# Nanobody mutations at a helical site on an AlpA-family regulator

A site that mixes nonpolar and charged side chains poses two chemical problems at once: a binder must cover the greasy surface closely while leaving nearby polar groups with partners or access to water. Here the site belonged to an AlpA-family transcriptional regulator from Desulfovibrionaceae, and the binder was a 119-residue nanobody. All structures and outcomes were computed, not measured, with each mutation's effect inferred from a model of the complex.

Target sequence: MPTKKSNDSSGADLKILHQTLPPIIARKDVQLYLGGLISSGYLANLDSQGRGPKSIKSGRRVAYLRGDLITWLESWLQG

Starting nanobody: QVQLVESGGGLVQAGGTLKLSCAASGSSSKFLLMAWYRQAPGKQRELVASIIFGKYIYYADSVKGRFTISKDNAENTLYLRMNSLKPEDTAVYYCKASARYGYGAEIYWGQGTQVTVSS

The two are predicted to dock like this:
């Protein structure tokens, strides 16, 4: 038998973010939207380790689509 | 490490009020997410309410308008004030927290507190 200790499948934990985040979030601004708890430097470090959110690059800037950031947050916050 | 201890459960009549507490001990870690879950016998554990990044609050539809989640950062304690309780709210209530640990996050669960609402 199973197994998963987290069958609390609400997904609703982060649904509010779809309503509150802009469609594209520049990495430099991410800390503003995430309560000061995840900085742009932290995300850059995770990206260098292959563990960060899927990103898009536009010239010299890095950004995240809202959906990709939330998908990453869902996995990352659950451990 | 971090331990979460729930308290404040008990037996209450329908229409009553309870306030649950979840004290975090063993660390003063900042939490990325704190939440209340509940599990009734024979059912899956379900999210009741959460605070995300200290600012985004979610409530399950079944408790909106009746329950209020809050956090006291000085006491590092999460609360759930439950008004207008119904027999359907009967469950073990669990505290959950997610905290940053290095380049990842770590999840903590409490052992739960029983809430029983009689008709």
């Amino acid at each position: 038998m199973p197994t998963k200790k987290s069958n609390d499948s609400s997904g609703a934990d982060l649904k509010i973010l779809h309503q509150t985040l802009p469609p594209i979030i520049a990495r430099k601004d991410v800390q503003l939207y995430l309560g000061g708890l995840i900085s742009s430097g932290y995300l850059a470090n995770l990206d260098s380790q292959g563990r960060g959110p899927k990103s898009i690059k536009s010239g010299r800037r890095v950004a995240y689509l809202r959906g990709d950031l939330i998908t990453w947050l869902e996995s990352w916050l659950q451990g | 490490q971090v331990q979460l201890v729930e308290s404040g459960g008990g037996l209450v009549q329908a229409g009553g009020t309870l306030k649950l507490s979840c004290a975090a001990s063993g660390s003063s870690s900042k939490f990325l997410l704190m939440a209340w879950y509940r599990q009734a016998p024979g059912k899956q554990r379900e999210l009741v309410a959460s605070i995300i990044f200290g600012k985004y609050i979610y409530y399950a539809d079944s408790v909106k308008g009746r329950f209020t989640i809050s956090k006291d950062n000085a006491e590092n304690t999460l609360y759930l004030r439950m008004n207008s309780l119904k027999p359907e709210d009967t469950a073990v209530y669990y505290c959950k927290a997610s905290a940053r640990y290095g380049y990842g996050a770590e999840i903590y669960w409490g052992q739960g507190t029983q809430v029983t609402v009689s008709s």

Residues are numbered sequentially along each chain, not by an antibody scheme. Every trial mutated the current lead, the best nanobody so far, and was compared with it.

## The CDR3 flank and CDR2

Trial 1 introduced Ile107Pro in CDR3, where isoleucine lay against target Leu77 and Gln78. Predicted binding was weaker, and the variant could not be placed reliably on the target. Proline restricts the backbone and removes its NH, which may have disturbed the loop.

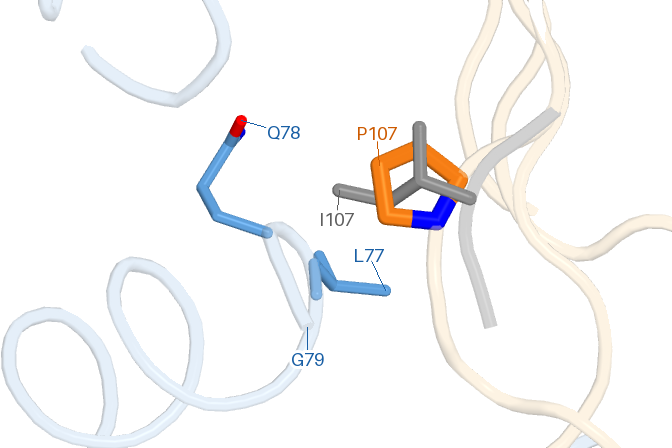
Ile107Pro overlaid on the earlier pose near target Leu77 and Gln78, with the old side chain gray, the new one orange and target residues blue. These views use one predicted model apiece and draw its polar contacts as dashes; the discussion ignores those that don't recur across predictions.

Trial 2 combined Phe53Lys + Tyr56Gln in CDR2. Phe53 rested on target Leu34, Leu37 and Leu73, while Tyr56 covered target Leu17 and Thr20 and hydrogen-bonded to the backbone of target Tyr33. Predicted affinity decreased sharply, and no dependable pose emerged. Replacing two rings with flexible polar chains probably left these leucines poorly covered.

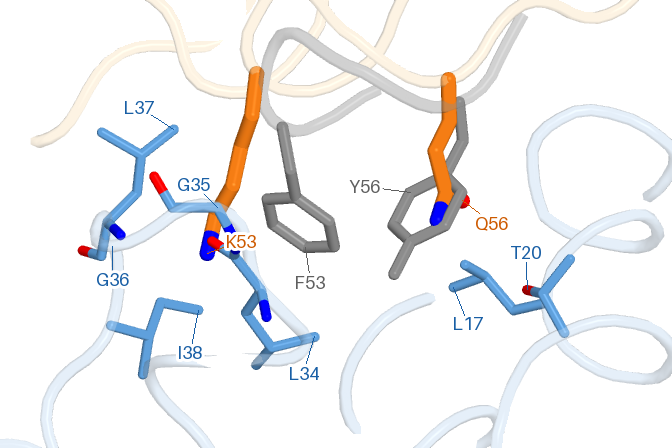
Phe53Lys + Tyr56Gln overlaid on the earlier pose near target Leu17, Thr20, Leu34 and Leu37.

In trial 3, Ile52Val + Lys55Ile changed a residue that contacted target Leu14 and another that grazed target Leu32 and Gly35. The pair outperformed in silico and became the current lead. Val52 reached target Leu14, Ile16 and Leu17, whereas Ile55 remained peripheral. Binder Phe53 also gained target Leu17, and binder Tyr58 gained target Ile16. CDR2 may have settled more closely against this nonpolar stretch, though neither mutation was tested alone.

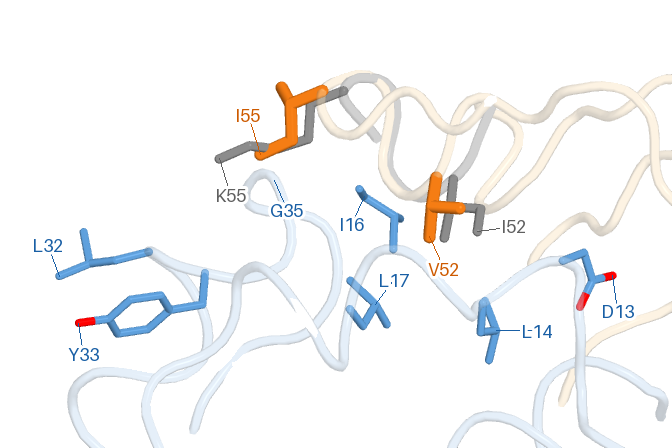
Ile52Val + Lys55Ile beside target Leu14, Ile16, Leu17, Tyr33 and Gly35.

## CDR3 and CDR1 around target Leu37, Arg51 and Leu77

Trial 4 paired Ser98Asn + Gly104Asn. Ser98 hydrogen-bonded to the backbone of target Leu77, and Gly104 only brushed target Tyr42, Arg51 and Trp76. The combination was predicted to impair binding. Asn98 lost the bond, Asn104 found no stable partner, and contacts with target Asp13 and Leu14 were lost elsewhere. The cost may have come from this wider loosening.

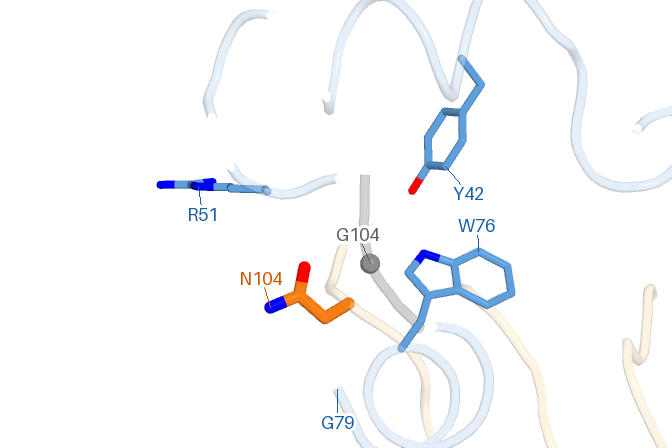
Gly104Asn near target Tyr42, Arg51 and Trp76.

Trial 5 made the single mutation Lys30Ser in CDR1, where lysine leaned on target Leu37. Predicted affinity decreased. Ser30 had no lasting contact with the target, suggesting that lysine's long hydrocarbon stem supplied packing that serine was too short to provide.

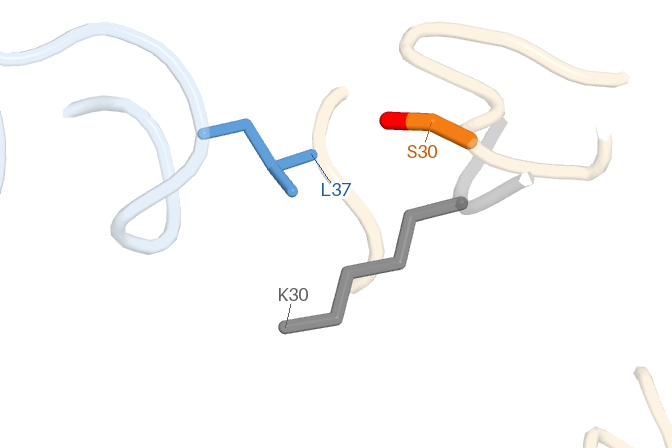
Lys30Ser next to target Leu37.

Trial 6 introduced Gly104Asn + Glu106Arg, at the lightly contacting glycine and at a glutamate with no regular target partner. Predicted binding was stronger, and both mutations were carried forward. This time Asn104 hydrogen-bonded to target Arg51, while Arg106 skimmed target Leu77. Binder Leu32 gained target Ile38, although binder Tyr103 lost a backbone bond to target Tyr42. The new bond and the charge reversal could each have helped; the contrast with trial 4 suggested that Asn104 depended on its context.

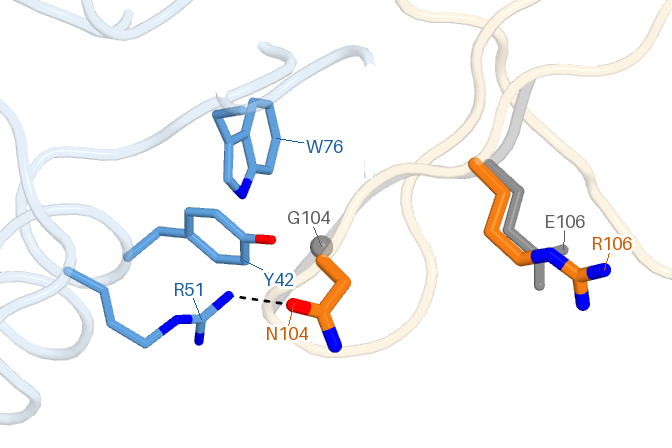
Gly104Asn + Glu106Arg near target Tyr42, Arg51 and Trp76.

## The surface around target Leu37 and Trp76

In trial 7, the mutations were Ile55Ser + Arg100Phe. Ile55 lay just within reach of target Tyr33 and Gly35; Arg100 hydrogen-bonded to the backbone of target Leu37 and packed against target Tyr42 and Trp76. The variant underperformed badly in silico. Ser55 lost contact, and Phe100 touched all three of arginine's partners but could not donate a side-chain hydrogen bond. The missing bond was a plausible cause, though the serine may have contributed.

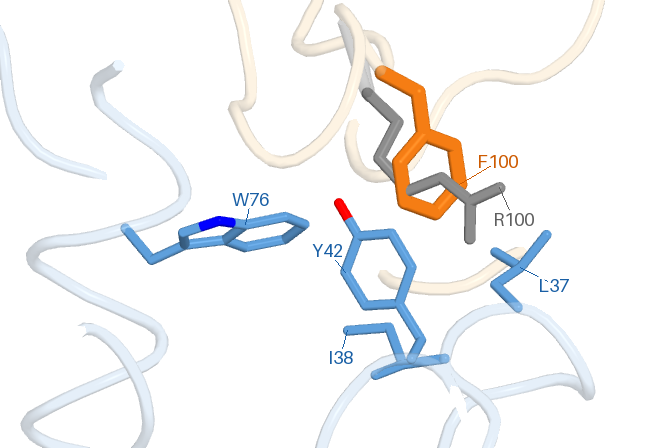
Arg100Phe among target Leu37, Ile38, Tyr42 and Trp76.

Trial 8 altered the same arginine with Leu32Gln + Arg100His. Binder Leu32 was nestled among target Leu37, Ile38, Trp76 and Leu77. Predicted binding was much weaker. Gln32 kept only Leu37 and Trp76, and His100 formed hydrogen bonds to target Trp76 while giving up Leu37 and Tyr42. A polar amide in a greasy cluster and the shorter reach of histidine were both likely liabilities.

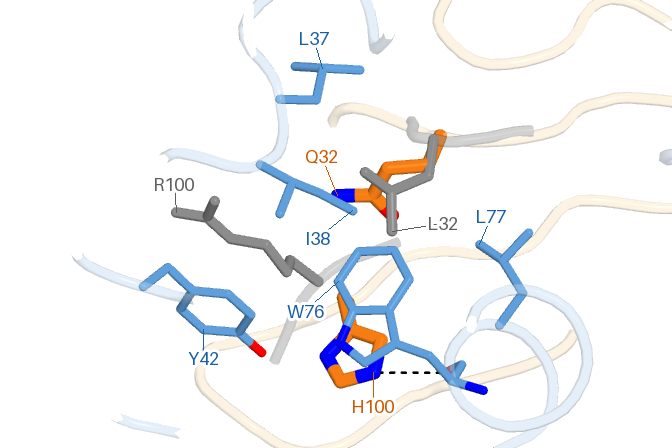
Leu32Gln + Arg100His against target Leu37, Ile38, Tyr42, Trp76 and Leu77.

Trial 9 combined Phe53Tyr + Gly102Tyr. Phe53 was by then surrounded by target Leu17, Leu34, Leu37, Ile38 and Leu73, and the Gly102 backbone hydrogen-bonded to target Tyr42. Predicted affinity fell steeply, and the binding arrangement became uncertain. The added hydroxyl may have lacked a partner in the nonpolar pocket, or the loop may have had no room for a ring at 102.

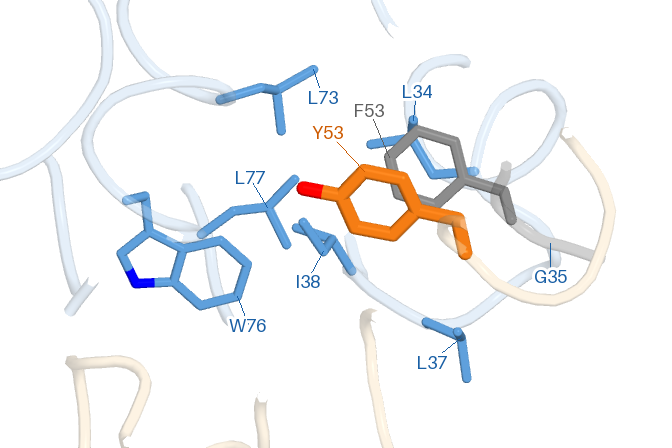
Phe53Tyr near target Leu34, Leu37, Ile38 and Leu73.

## Contacts with target Asp13 and Leu77

Trial 10 joined Lys30Ser + Ser98Asn, replacing the lysine on target Leu37 and the serine bonded to the backbone of target Leu77. Predicted binding was weaker. Ser30 again lost contact, and Asn98 only grazed target Asp13 and Leu77. Given trial 5, the loss of lysine could have been enough to explain the result.

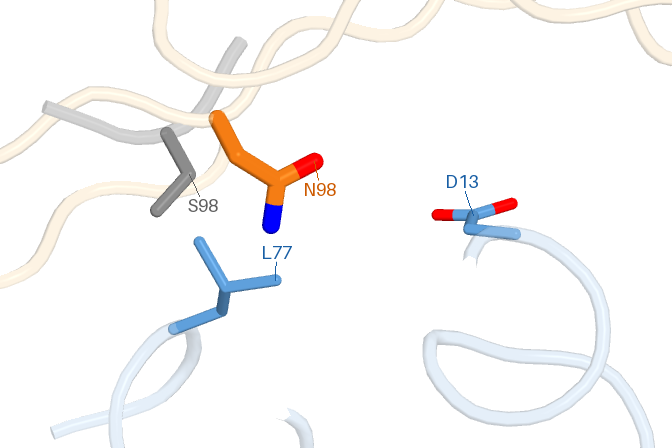
Ser98Asn between target Asp13 and Leu77.

Trial 11 tested Ser28Ile + Ser98Asn, adding to the same change at 98 a mutation of a CDR1 serine that had no persistent target contact. Predicted affinity was essentially unchanged, and the current lead was retained. Ile28 also stayed clear of the target, while Asn98 preserved the backbone bond to target Leu77. Asparagine therefore seemed tolerable at 98 in some settings.

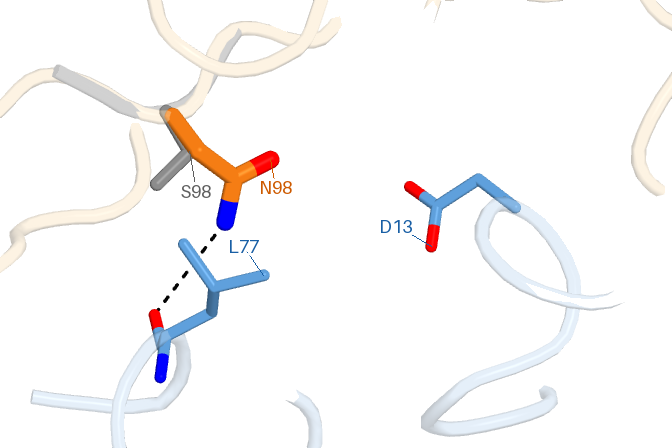
Ser98Asn alongside target Asp13 and Leu77.

Trial 12 introduced Ser50Ile in CDR2, where serine hydrogen-bonded to the backbone of target Asp13. The mutation was predicted to improve binding and was kept in the current lead. Ile50 packed against Asp13 instead, and binder Ile55 settled onto target Gly35, while binder Ser98 lost its bond to target Leu77. Filling space with a branched side chain apparently outweighed the two lost hydrogen bonds.

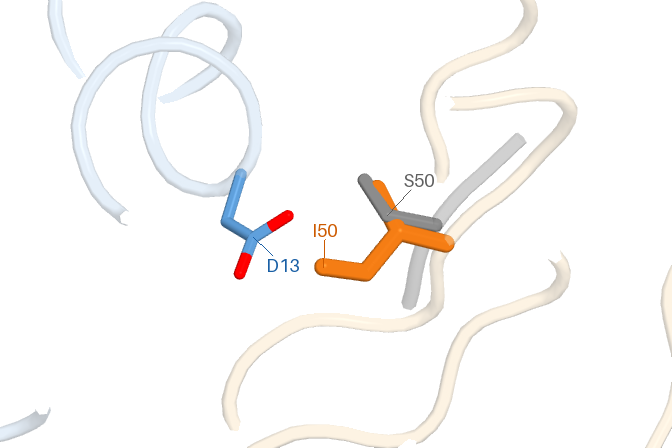
Ser50Ile beside target Asp13.

## Position 104 and the neighboring loops

In trial 13, Asn104Ser shortened the side chain that hydrogen-bonded to target Arg51. The variant underperformed in silico. Ser104 still bonded to Arg51, and binder Ser98 regained its bond to target Leu77, so the contacts did not explain the decline.

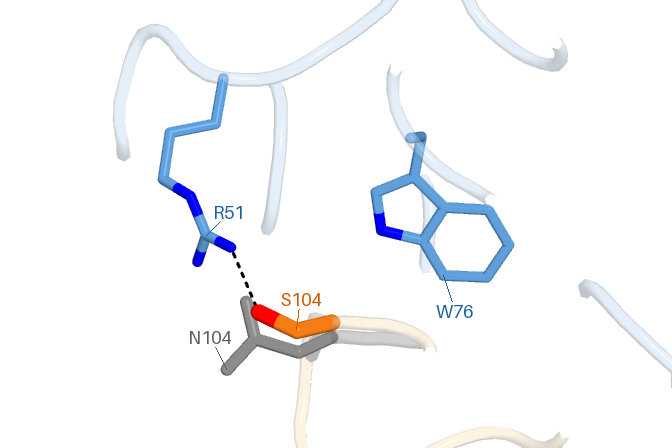
Asn104Ser near target Arg51 and Trp76.

Trial 14 paired Phe53Leu + Ser98Arg. Phe53 sat among target Leu17, Leu34, Leu37 and Leu73, and Ser98 was now in only marginal contact with target Leu77. Predicted binding was far weaker, with no trustworthy model of the complex. Leucine may have underfilled the pocket, or arginine may have crowded the CDR3 contact.

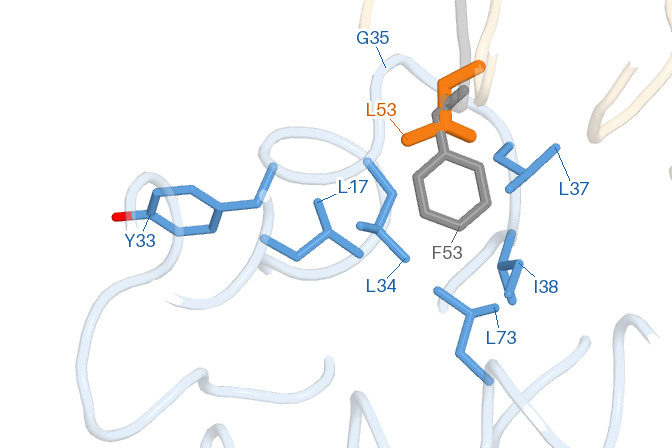
Phe53Leu near target Leu17, Leu34, Leu37 and Leu73.

Trial 15 introduced Ile50Ser + Ser98Gln, changing the isoleucine on target Asp13 and the serine near target Leu77. Predicted affinity decreased greatly. Ser50 hardly reached Asp13. Gln98 bonded to the Leu77 backbone, but binder Arg100 shifted from target Leu37 and Tyr42 to a bond with the backbone of target Trp76. Undoing the gain of trial 12 probably cost something, and the displaced arginine may have added to it.

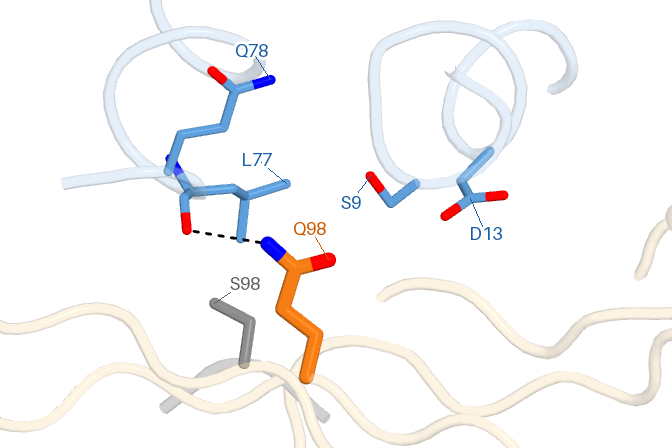
Ser98Gln near target Asp13, Leu77 and Gln78.

Trial 16 combined Lys30Trp + Asn104Trp, at the residues contacting target Leu37 and Arg51, respectively. The pair was predicted to impair binding. Each tryptophan packed against its predecessor's partner, but the hydrogen bond to Arg51 disappeared. The extra bulk found no new partners and may not have compensated for that loss.

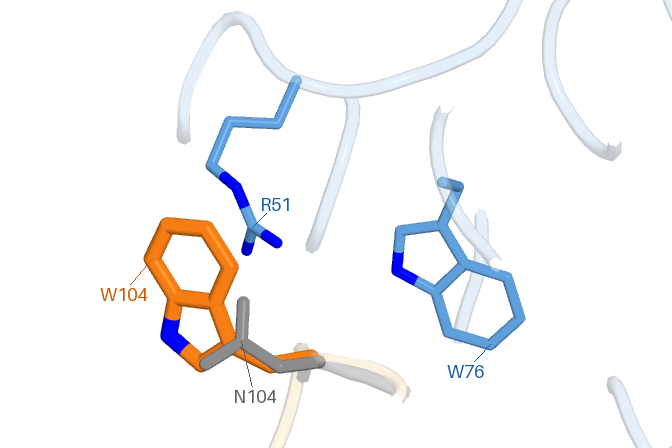
Asn104Trp beside target Arg51 and Trp76.

## The complete interface

The best design came from trial 12 and carried Ser50Ile + Ile52Val + Lys55Ile + Gly104Asn + Glu106Arg. Its predicted binding was far stronger than that of the starting nanobody, and its interface was modelled with confidence.

Final nanobody: QVQLVESGGGLVQAGGTLKLSCAASGSSSKFLLMAWYRQAPGKQRELVAIIVFGIYIYYADSVKGRFTISKDNAENTLYLRMNSLKPEDTAVYYCKASARYGYNARIYWGQGTQVTVSS

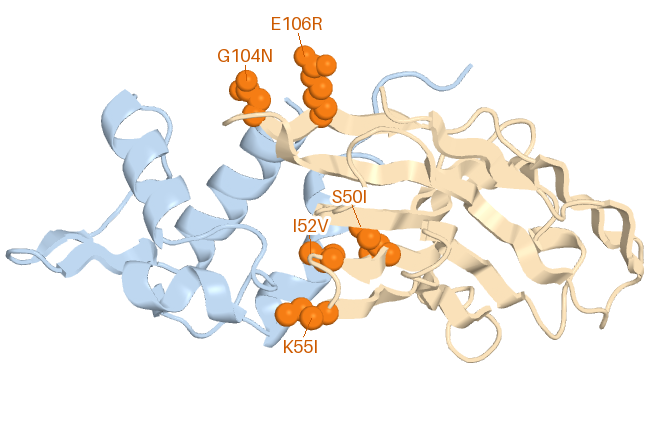
The final complex, with the target pale blue, the binder pale orange and side chains that differ from the start shown as orange spheres.

The predictions favored close nonpolar coverage of the target's leucine-rich surface, with binder Phe53 on target Leu17, Leu34, Leu37 and Leu73, and binder Leu32 on target Leu37, Ile38, Trp76 and Leu77. Around these, they favored binder Tyr56, branched aliphatic residues at 50, 52, 55 and 107, and lysine's long stem at 30.

The preferred polar contacts joined binder Arg100 to the backbone of target Leu37, and binder Asn104, introduced with Arg106, to target Arg51. Binder Lys96 formed a salt bridge with target Asp13, and binder Tyr103 lay across target Tyr42, Asn45 and Leu46, but neither was mutated.

Single mutations argued against proline at binder position 107 and serine at 30, 50 or 104. The largest predicted losses accompanied replacement of Phe53 or Arg100, a long side chain at 98, glutamine at 32 or 56, or tyrosine at 102. Because those mutations all came in pairs, the predictions favored avoiding them without establishing what each one cost.